# Substitutions in a minibinder against a DUF1508 domain-containing protein

The target, a DUF1508 domain-containing protein from Gammaproteobacteria: MSRFELNKSDDGKFNFSLKGDNGETLLVNSKPYFSKGSAMSDISSIRNNCEYEDRYERKEANGKYFFNLQAANHAVLGVSEEYPNEQMLEDAIALAKSQGTTGDIQASA

The starting design, a 75-residue minibinder: SRAARRALRQALIDQFPRLAAFYPMVQRRRARRKRALARDPGDEDTRRKVEEDRQLLIVVKQELGEYKRAIAALA

Co-folded model of the target and the binder:
Amino acid sequence: MSRFELNKSDDGKFNFSLKGDNGETLLVNSKPYFSKGSAMSDISSIRNNCEYEDRYERKEANGKYFFNLQAANHAVLGVSEEYPNEQMLEDAIALAKSQGTTGDIQASA
Amino acid sequence: SRAARRALRQALIDQFPRLAAFYPMVQRRRARRKRALARDPGDEDTRRKVEEDRQLLIVVKQELGEYKRAIAALA
Repeated sequence: MSRFELNKSDDGKFNFSLKGDNGETLLVNSKPYFSKGSAMSDISSIRNNCEYEDRYERKEANGKYFFNLQAANHAVLGVSEEYPNEQMLEDAIALAKSQGTTGDIQASA
Repeated sequence: SRAARRALRQALIDQFPRLAAFYPMVQRRRARRKRALARDPGDEDTRRKVEEDRQLLIVVKQELGEYKRAIAALA
């Protein structure tokens, strides 16, 4: 089952990871959050945006592939890990589209 | 540093509108869930989510106050 893992780091800031059904990391926050509620707000936005193709910005740097997930207004909601080829990038996007809408939040603190 | 302080203040200003918009969204979600629960009172999953939303509203209201104070203090 997919899930959002929400963690508070030692500096008091919050970070999330979207974990797919098999535990793979599909998306993480681009910048740390200063409160739990602000992280949860963006997680809610991810659930509402991740099913739509036009919210994915595909990127390439240094021979690696990754994507940003955006809201309709182009605000970046999350960033993928780096993939070694375009096929793995596209597979990860497909998983985020199918598994990003339903993941419950699992908070460590 | 002065640059670090300005960056922190700006990051809080940038996050504040999304957090502020989240409050009424959770209110509407909780209202919908309460209506669903009234139609099916034995739905333990929905009952749990109604209580979670109640607690979340308290947390978000507190956090909005904290953001405002921090933004003012970093001015």

The site comprised a target loop, P32 to S35, and the following helix, K36 to R47. From the binder's first helix, L8, A11 and L12 gathered around target F34, while Q15 hydrogen-bonded to the loop backbone. Further along, L19 lay against target G37 and S38, F22 covered target M40 and S41, and R18 formed a salt bridge with target D42. From the second helix, L56 met target M40, and E63 and Y67 hydrogen-bonded around target S35.

All structures and binding outcomes here were computed, not measured. Each trial altered the working design, the best found up to that point. Substitutions always refer to the binder.

## Trial 1: A11S/R18F

Between the A11S/R18F variant and the working design, the latter was by far the better predicted binder. A11 had touched target F34, and R18 had paired with target D42. Serine brought a hydroxyl to a nonpolar contact, and phenylalanine a bulky ring to a polar one. Either could have been unfavorable, but the variant had no reliable placement to inspect.

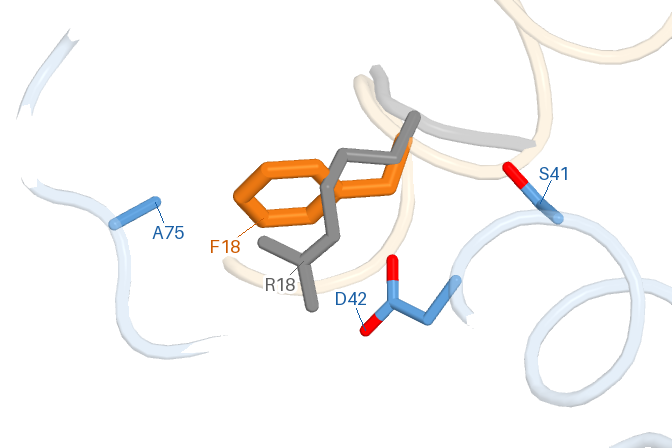
R18F near target S41 and D42, with the variant laid onto the earlier pose, the old side chain gray, the new one orange and target residues blue. Dashes in these pictures mark polar contacts in a single prediction; the discussion ignores those that don't recur across predictions.

## Trial 2: Q10E/Q27M

With Q10E/Q27M, the binder was predicted to bind more strongly, and it became the working design. Neither first-helix position made steady contact with the target before or after. Elsewhere, Y67 gained a hydrogen bond to the backbone of target S35, while L8, A11 and Q15 lost their packing against target F34. These shifts did not clearly explain the gain.

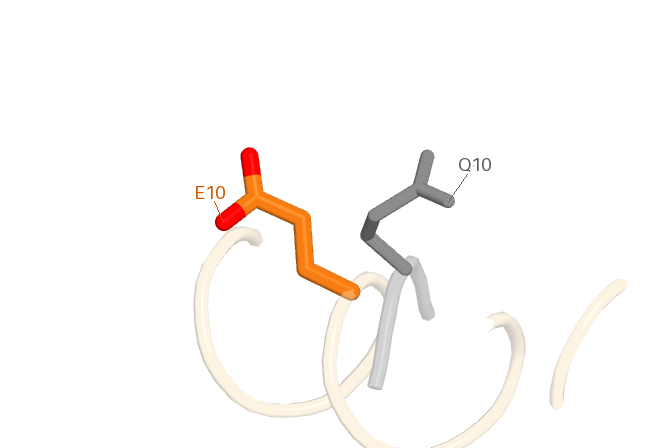
Q10E, with no target residue close enough to be drawn.

## Trial 3: F22N/E63H

The computed verdict on F22N/E63H was much poorer binding. Asparagine could not reproduce the broad surface that F22 had laid over target M40 and S41. Histidine removed the carboxylate that had bonded to target S35 and the G37 backbone, at the start of the target helix, where exposed amides commonly favor a negative partner. No convincing complex emerged.

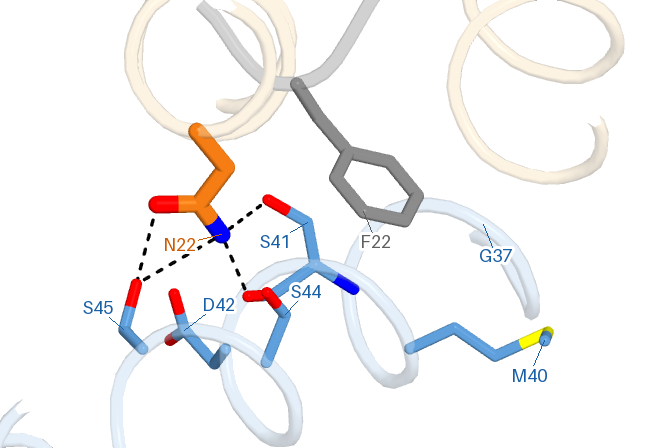
F22N near target M40, S41 and S44.

## Trial 4: R18H/M25L

The binder bearing R18H/M25L was expected to hold the target far less well than the working design. Histidine, shorter and mostly neutral, replaced the arginine that had reached target D42, while leucine replaced a methionine that only grazed target S44. The variant's position was uncertain, and neither substitution could be singled out.

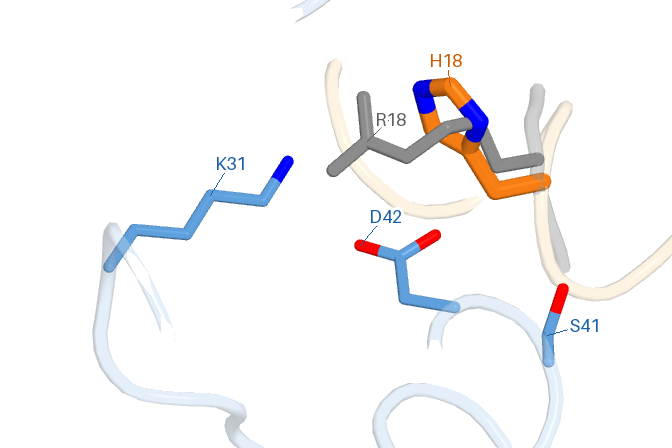
R18H near target K31, S41 and D42.

## Trial 5: R18Q/E63K

When R18Q/E63K was introduced, predicted affinity fell sharply. Glutamine kept position 18 polar but removed its charge. Lysine reversed the charge facing target S35 and G37 and could not accept the hydrogen bonds that E63 had. That mismatch was a plausible cause, although no dependable binding arrangement was found.

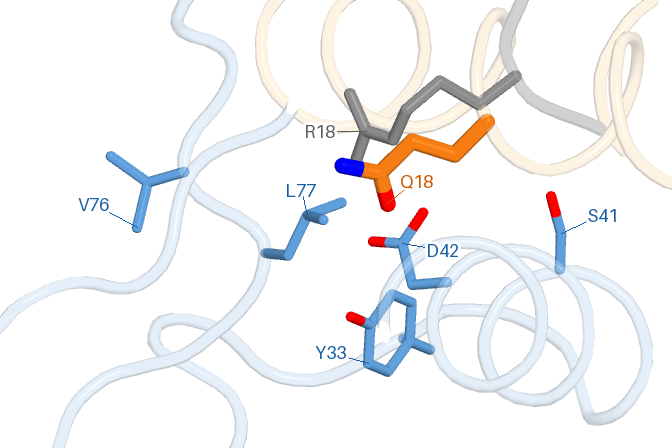
R18Q near target Y33, S41 and D42, with the variant laid onto the earlier pose.

## Trial 6: L8T/R18N

In predicted binding, L8T/R18N was an improvement, and both substitutions entered the working design. L8 had been only brushing target K13, whereas T8 packed against target F34. A11 also returned to that ring, and E63 gained a hydrogen bond to the backbone of target K36.

N18 kept the backbone hydrogen bond to target S41 but gave up the salt bridge. That ion pair was therefore dispensable here, and its loss alone was an unlikely explanation for the earlier results at position 18.

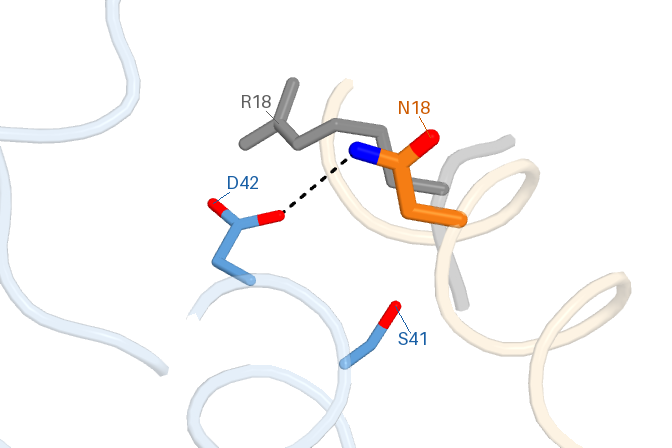
R18N near target S41 and D42.

## Trial 7: A11L/L19Q

Of the A11L/L19Q variant and the working design, the variant was much the weaker predicted binder, with no well-defined position on the target. The larger leucine may have crowded target F34 where A11 had fitted. L19 had rested on target G37, whose lack of a side chain allows close packing, and glutamine put a polar amide into that snug contact.

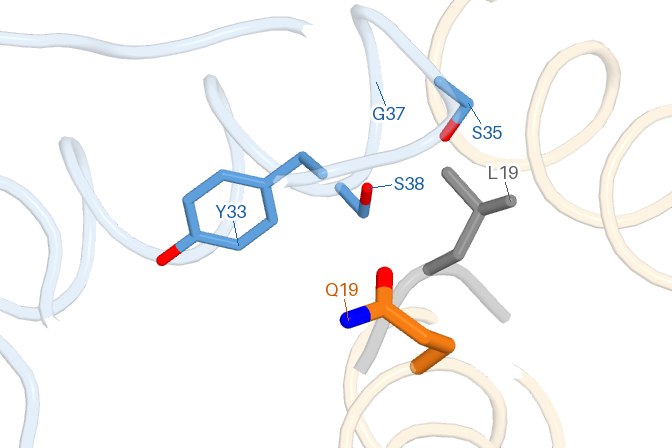
L19Q near target Y33, S35, G37 and S38.

## Trial 8: L19H/Y67F

With L19H/Y67F, computed binding was far weaker. Histidine put a polar ring where leucine had covered target G37. Phenylalanine retained the ring that Y67 had packed against target F34 and S35, but lacked the hydroxyl for bonding to target S35 and S38. Either change might explain why the variant never settled clearly on the site.

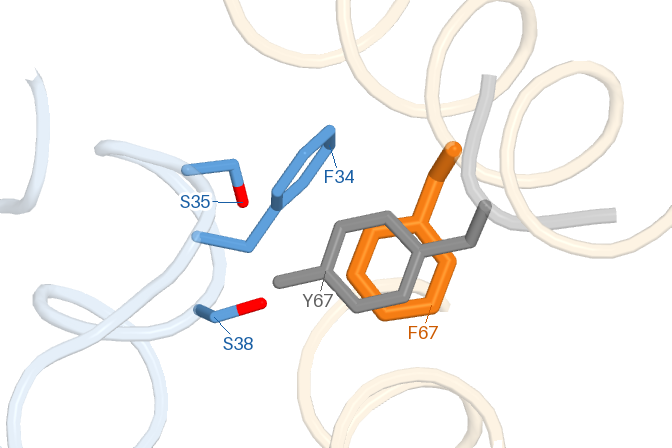
Y67F near target F34, S35 and S38.

## Trial 9: L12R/L19Q/F22N/M25Y

For L12R/L19Q/F22N/M25Y, the predicted verdict was a severe decline. Charged or polar groups replaced the nonpolar side chains on target F34, G37 and M40, and tyrosine added bulk near target S44. Losing so much of the first helix's hydrophobic face probably explained the absence of a credible complex.

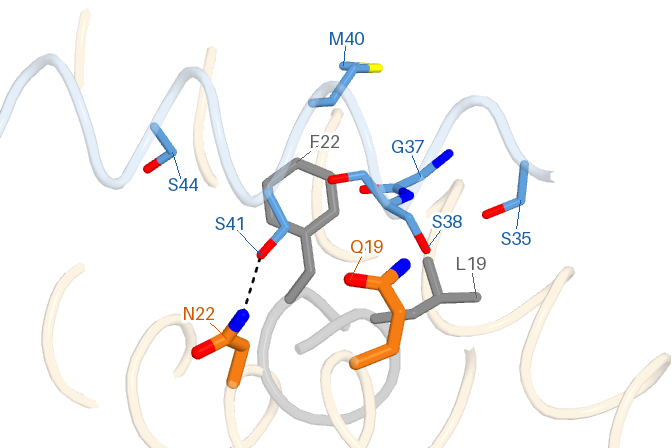
L19Q and F22N near target G37, S38, M40 and S41.

## Trial 10: L12R/N18R/E63K/Y67R

The binder carrying L12R/N18R/E63K/Y67R was expected to attach far less well and could not be placed with confidence. Arginine at 18 had been compatible with the starting interface, so the other substitutions were likelier causes. They put positive charges against target F34 and the start of the target helix, replacing nonpolar packing and the hydrogen-bonding oxygens of E63 and Y67.

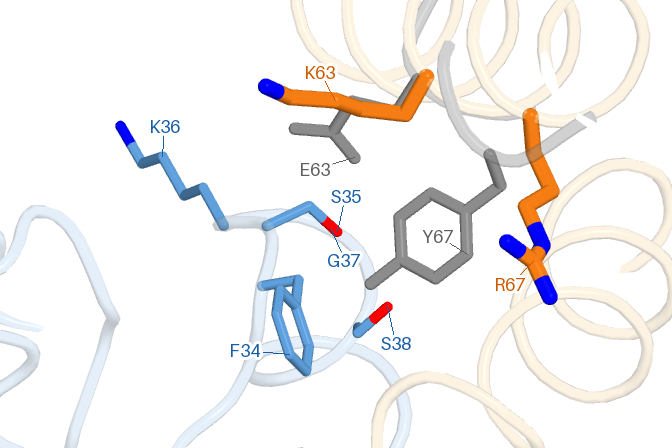
E63K and Y67R near target F34 through S38, with the variant laid onto the earlier pose.

## Trial 11: D14T/N18P/T46V/E63D

On introducing D14T/N18P/T46V/E63D, predicted affinity rose, and all four substitutions were carried forward. Positions 14 and 46 had no lasting target contact in either form. P18 preserved the backbone hydrogen bond to target S41, evidently through its carbonyl, since proline has no amide hydrogen.

The shorter D63 still engaged target S35 and the G37 backbone, though no longer the K36 backbone, and F22 extended its packing to target S44. The fit may have become closer, but no single substitution could be credited.

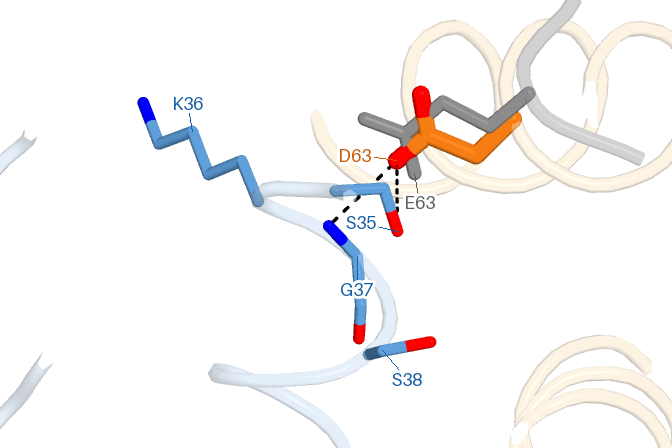
E63D near target S35, K36, G37 and S38.

## Trial 12: P18E/L19Q/V60I/D63E

In computed binding, P18E/L19Q/V60I/D63E was a large step backward, leaving no trustworthy pose. Glutamate at 63 had served in earlier working designs, which directed suspicion elsewhere. L19Q again made the contact with target G37 polar, and V60I enlarged a residue that just reached the same glycine. P18E also added a negative charge where arginine had once paired with target D42.

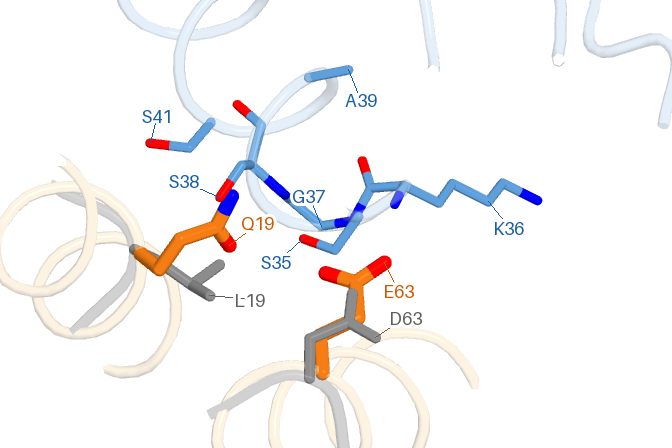
D63E and L19Q near target S35, G37 and S38, with the variant laid onto the earlier pose.

## Trial 13: L12K/L56M

Comparing L12K/L56M with the working design, the prediction strongly favored the working design. Yet K12 still packed against target F34, and M56 against target M40. Q15 regained contact with target F34, R29 no longer lay close to the like-charged target R47, and Y67 lost its bond to the target S35 backbone. These mixed changes hardly explained so large a decline, though holding a charged lysine beside an aromatic patch may have been costly.

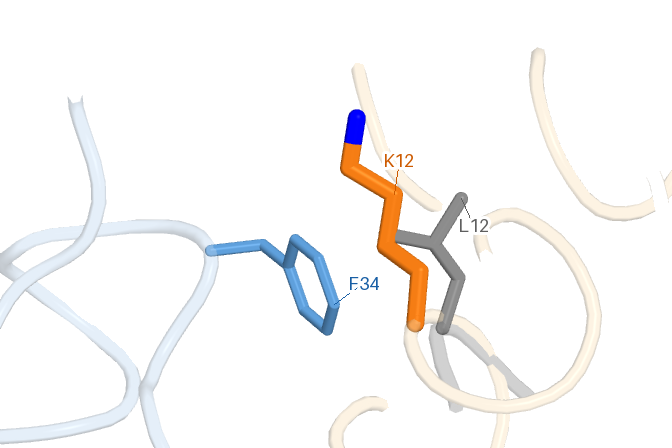
L12K beside target F34.

## Trial 14: F22N/Y67T

With F22N/Y67T, the binder was predicted to bind much more weakly, and its placement was unresolved. Small polar residues replaced an aromatic ring on each helix. Asparagine was unlikely to span target M40, S41 and S44, and threonine, despite its hydroxyl, was probably too short to reach target S35 and S38 as tyrosine had.

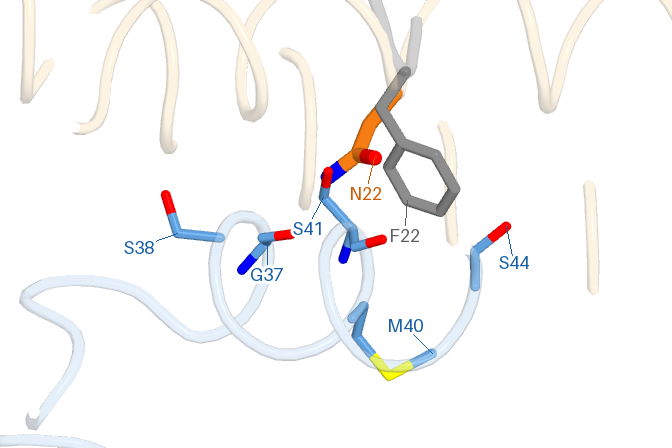
F22N near target M40, S41 and S44, with the variant laid onto the earlier pose.

## Trial 15: A36E/D63E

The computed verdict on A36E/D63E was weaker binding. Binder position 36 stayed out of steady contact, and E63 made the same contacts as D63 with target S35 and G37. F22, however, lost its packing against target S44. This was consistent with aspartate allowing a closer fit, although an indirect effect of A36E could not be excluded.

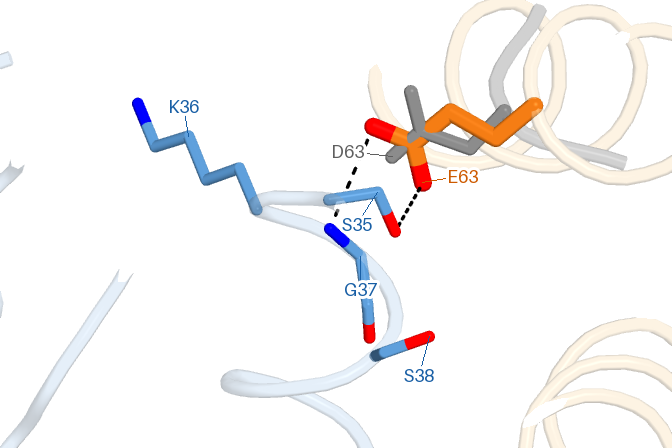
D63E near target S35, K36, G37 and S38.

## Trial 16: A11S/L12N/Q15K/F22L

The binder bearing A11S/L12N/Q15K/F22L was expected to grip the target far less well, and it lacked a clear binding mode. Serine and asparagine made the surface against target F34 polar, while leucine offered the target helix less area than F22. Q15 had bonded to the backbone of target P32 and F34 and packed on target Y33. Its amide could both donate and accept hydrogen bonds, whereas lysine could only donate.

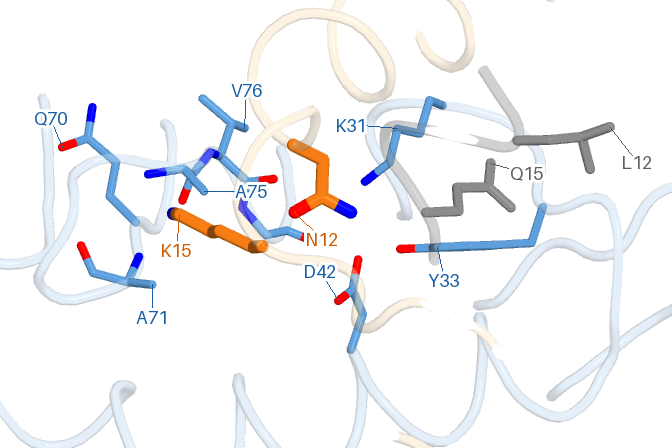
Q15K and L12N near target K31, Y33 and D42, with the variant laid onto the earlier pose.

## Trial 17: Q15M/F22Y/D63E/Y67F

Once Q15M/F22Y/D63E/Y67F was introduced, predicted affinity dropped steeply and no reliable complex remained. Methionine and phenylalanine roughly preserved size but removed the groups that had hydrogen-bonded to the target loop, suggesting that shape alone was insufficient. The hydroxyl added near target M40 by F22Y, or the longer acid at 63, might also have contributed.

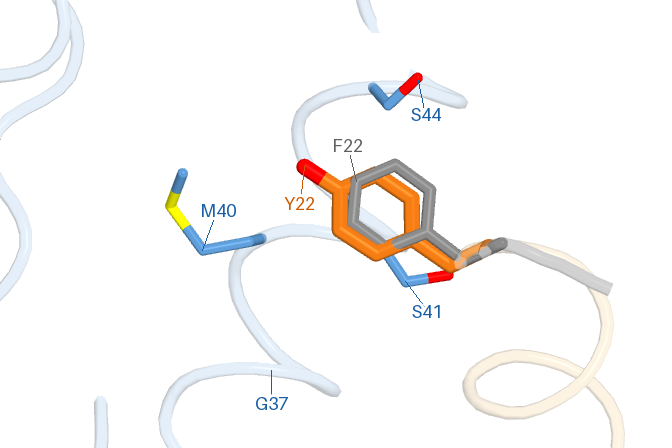
F22Y near target G37, M40, S41 and S44, with the variant laid onto the earlier pose.

## Trial 18: A11G/P18Q/L19N/F22M

In predicted binding, A11G/P18Q/L19N/F22M was a major setback, and the binder shifted on the target. G11 scarcely reached target F34, and Q18 lost the bond to target S41. N19 left target G37 to hydrogen-bond with target S35, while M22 moved from target M40, S41 and S44 onto G37 and S38.

T8 and L12 lost target F34, and Q15 packed on that ring but lost its bond to target P32. Binder E52 gained a hydrogen bond to target S44 and a salt bridge with target R47, which apparently did not compensate.

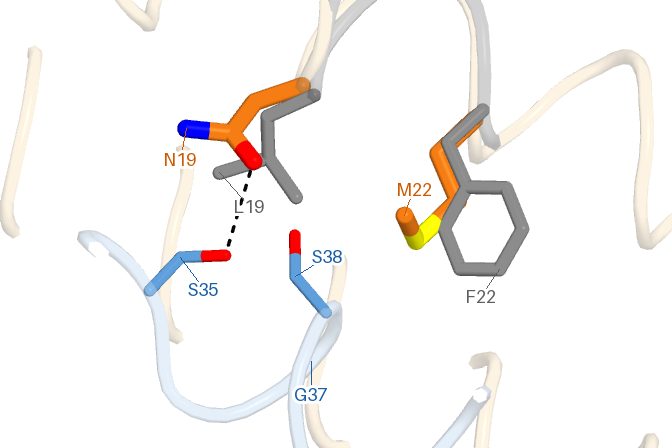
F22M and L19N near target S35, G37 and S38, with the old binder laid onto the new pose.

## What the target wants from a binder

The best design came from trial 11 and carried L8T/Q10E/D14T/R18P/Q27M/T46V/E63D relative to the start. It had a confidently modelled interface and far better predicted binding.

Its sequence: SRAARRATREALITQFPPLAAFYPMVMRRRARRKRALARDPGDEDVRRKVEEDRQLLIVVKQDLGEYKRAIAALA

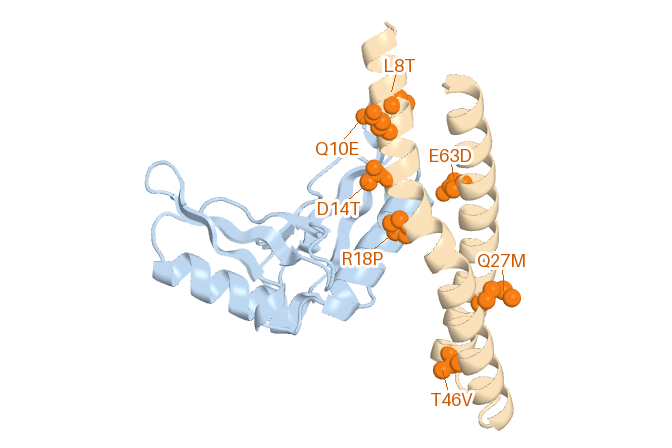
The final complex, with the target pale blue, the binder pale orange and side chains that differ from the start shown as orange spheres.

Because substitutions were always combined, preferences at individual positions remained inferences. The predictions favored a largely nonpolar strip along the first helix: T8, a small A11 and L12 around target F34, L19 over target G37, and the F22 ring across target M40, S41 and S44. L56 on the second helix added packing against target M40.

They also favored specific polar partners: the Q15 amide for the loop backbone, the Y67 ring and hydroxyl for target F34, S35 and S38, and an acid at 63, possibly best as aspartate, for target S35 and G37. Position 18 bonded through its backbone and accommodated asparagine or proline, with no need for a salt bridge.

The combinations to avoid, according to the predictions, were those that put polar or charged side chains at 12, 19 or 22, replaced the acid at 63 with a basic residue, or removed the hydrogen-bonding groups of Q15 and Y67.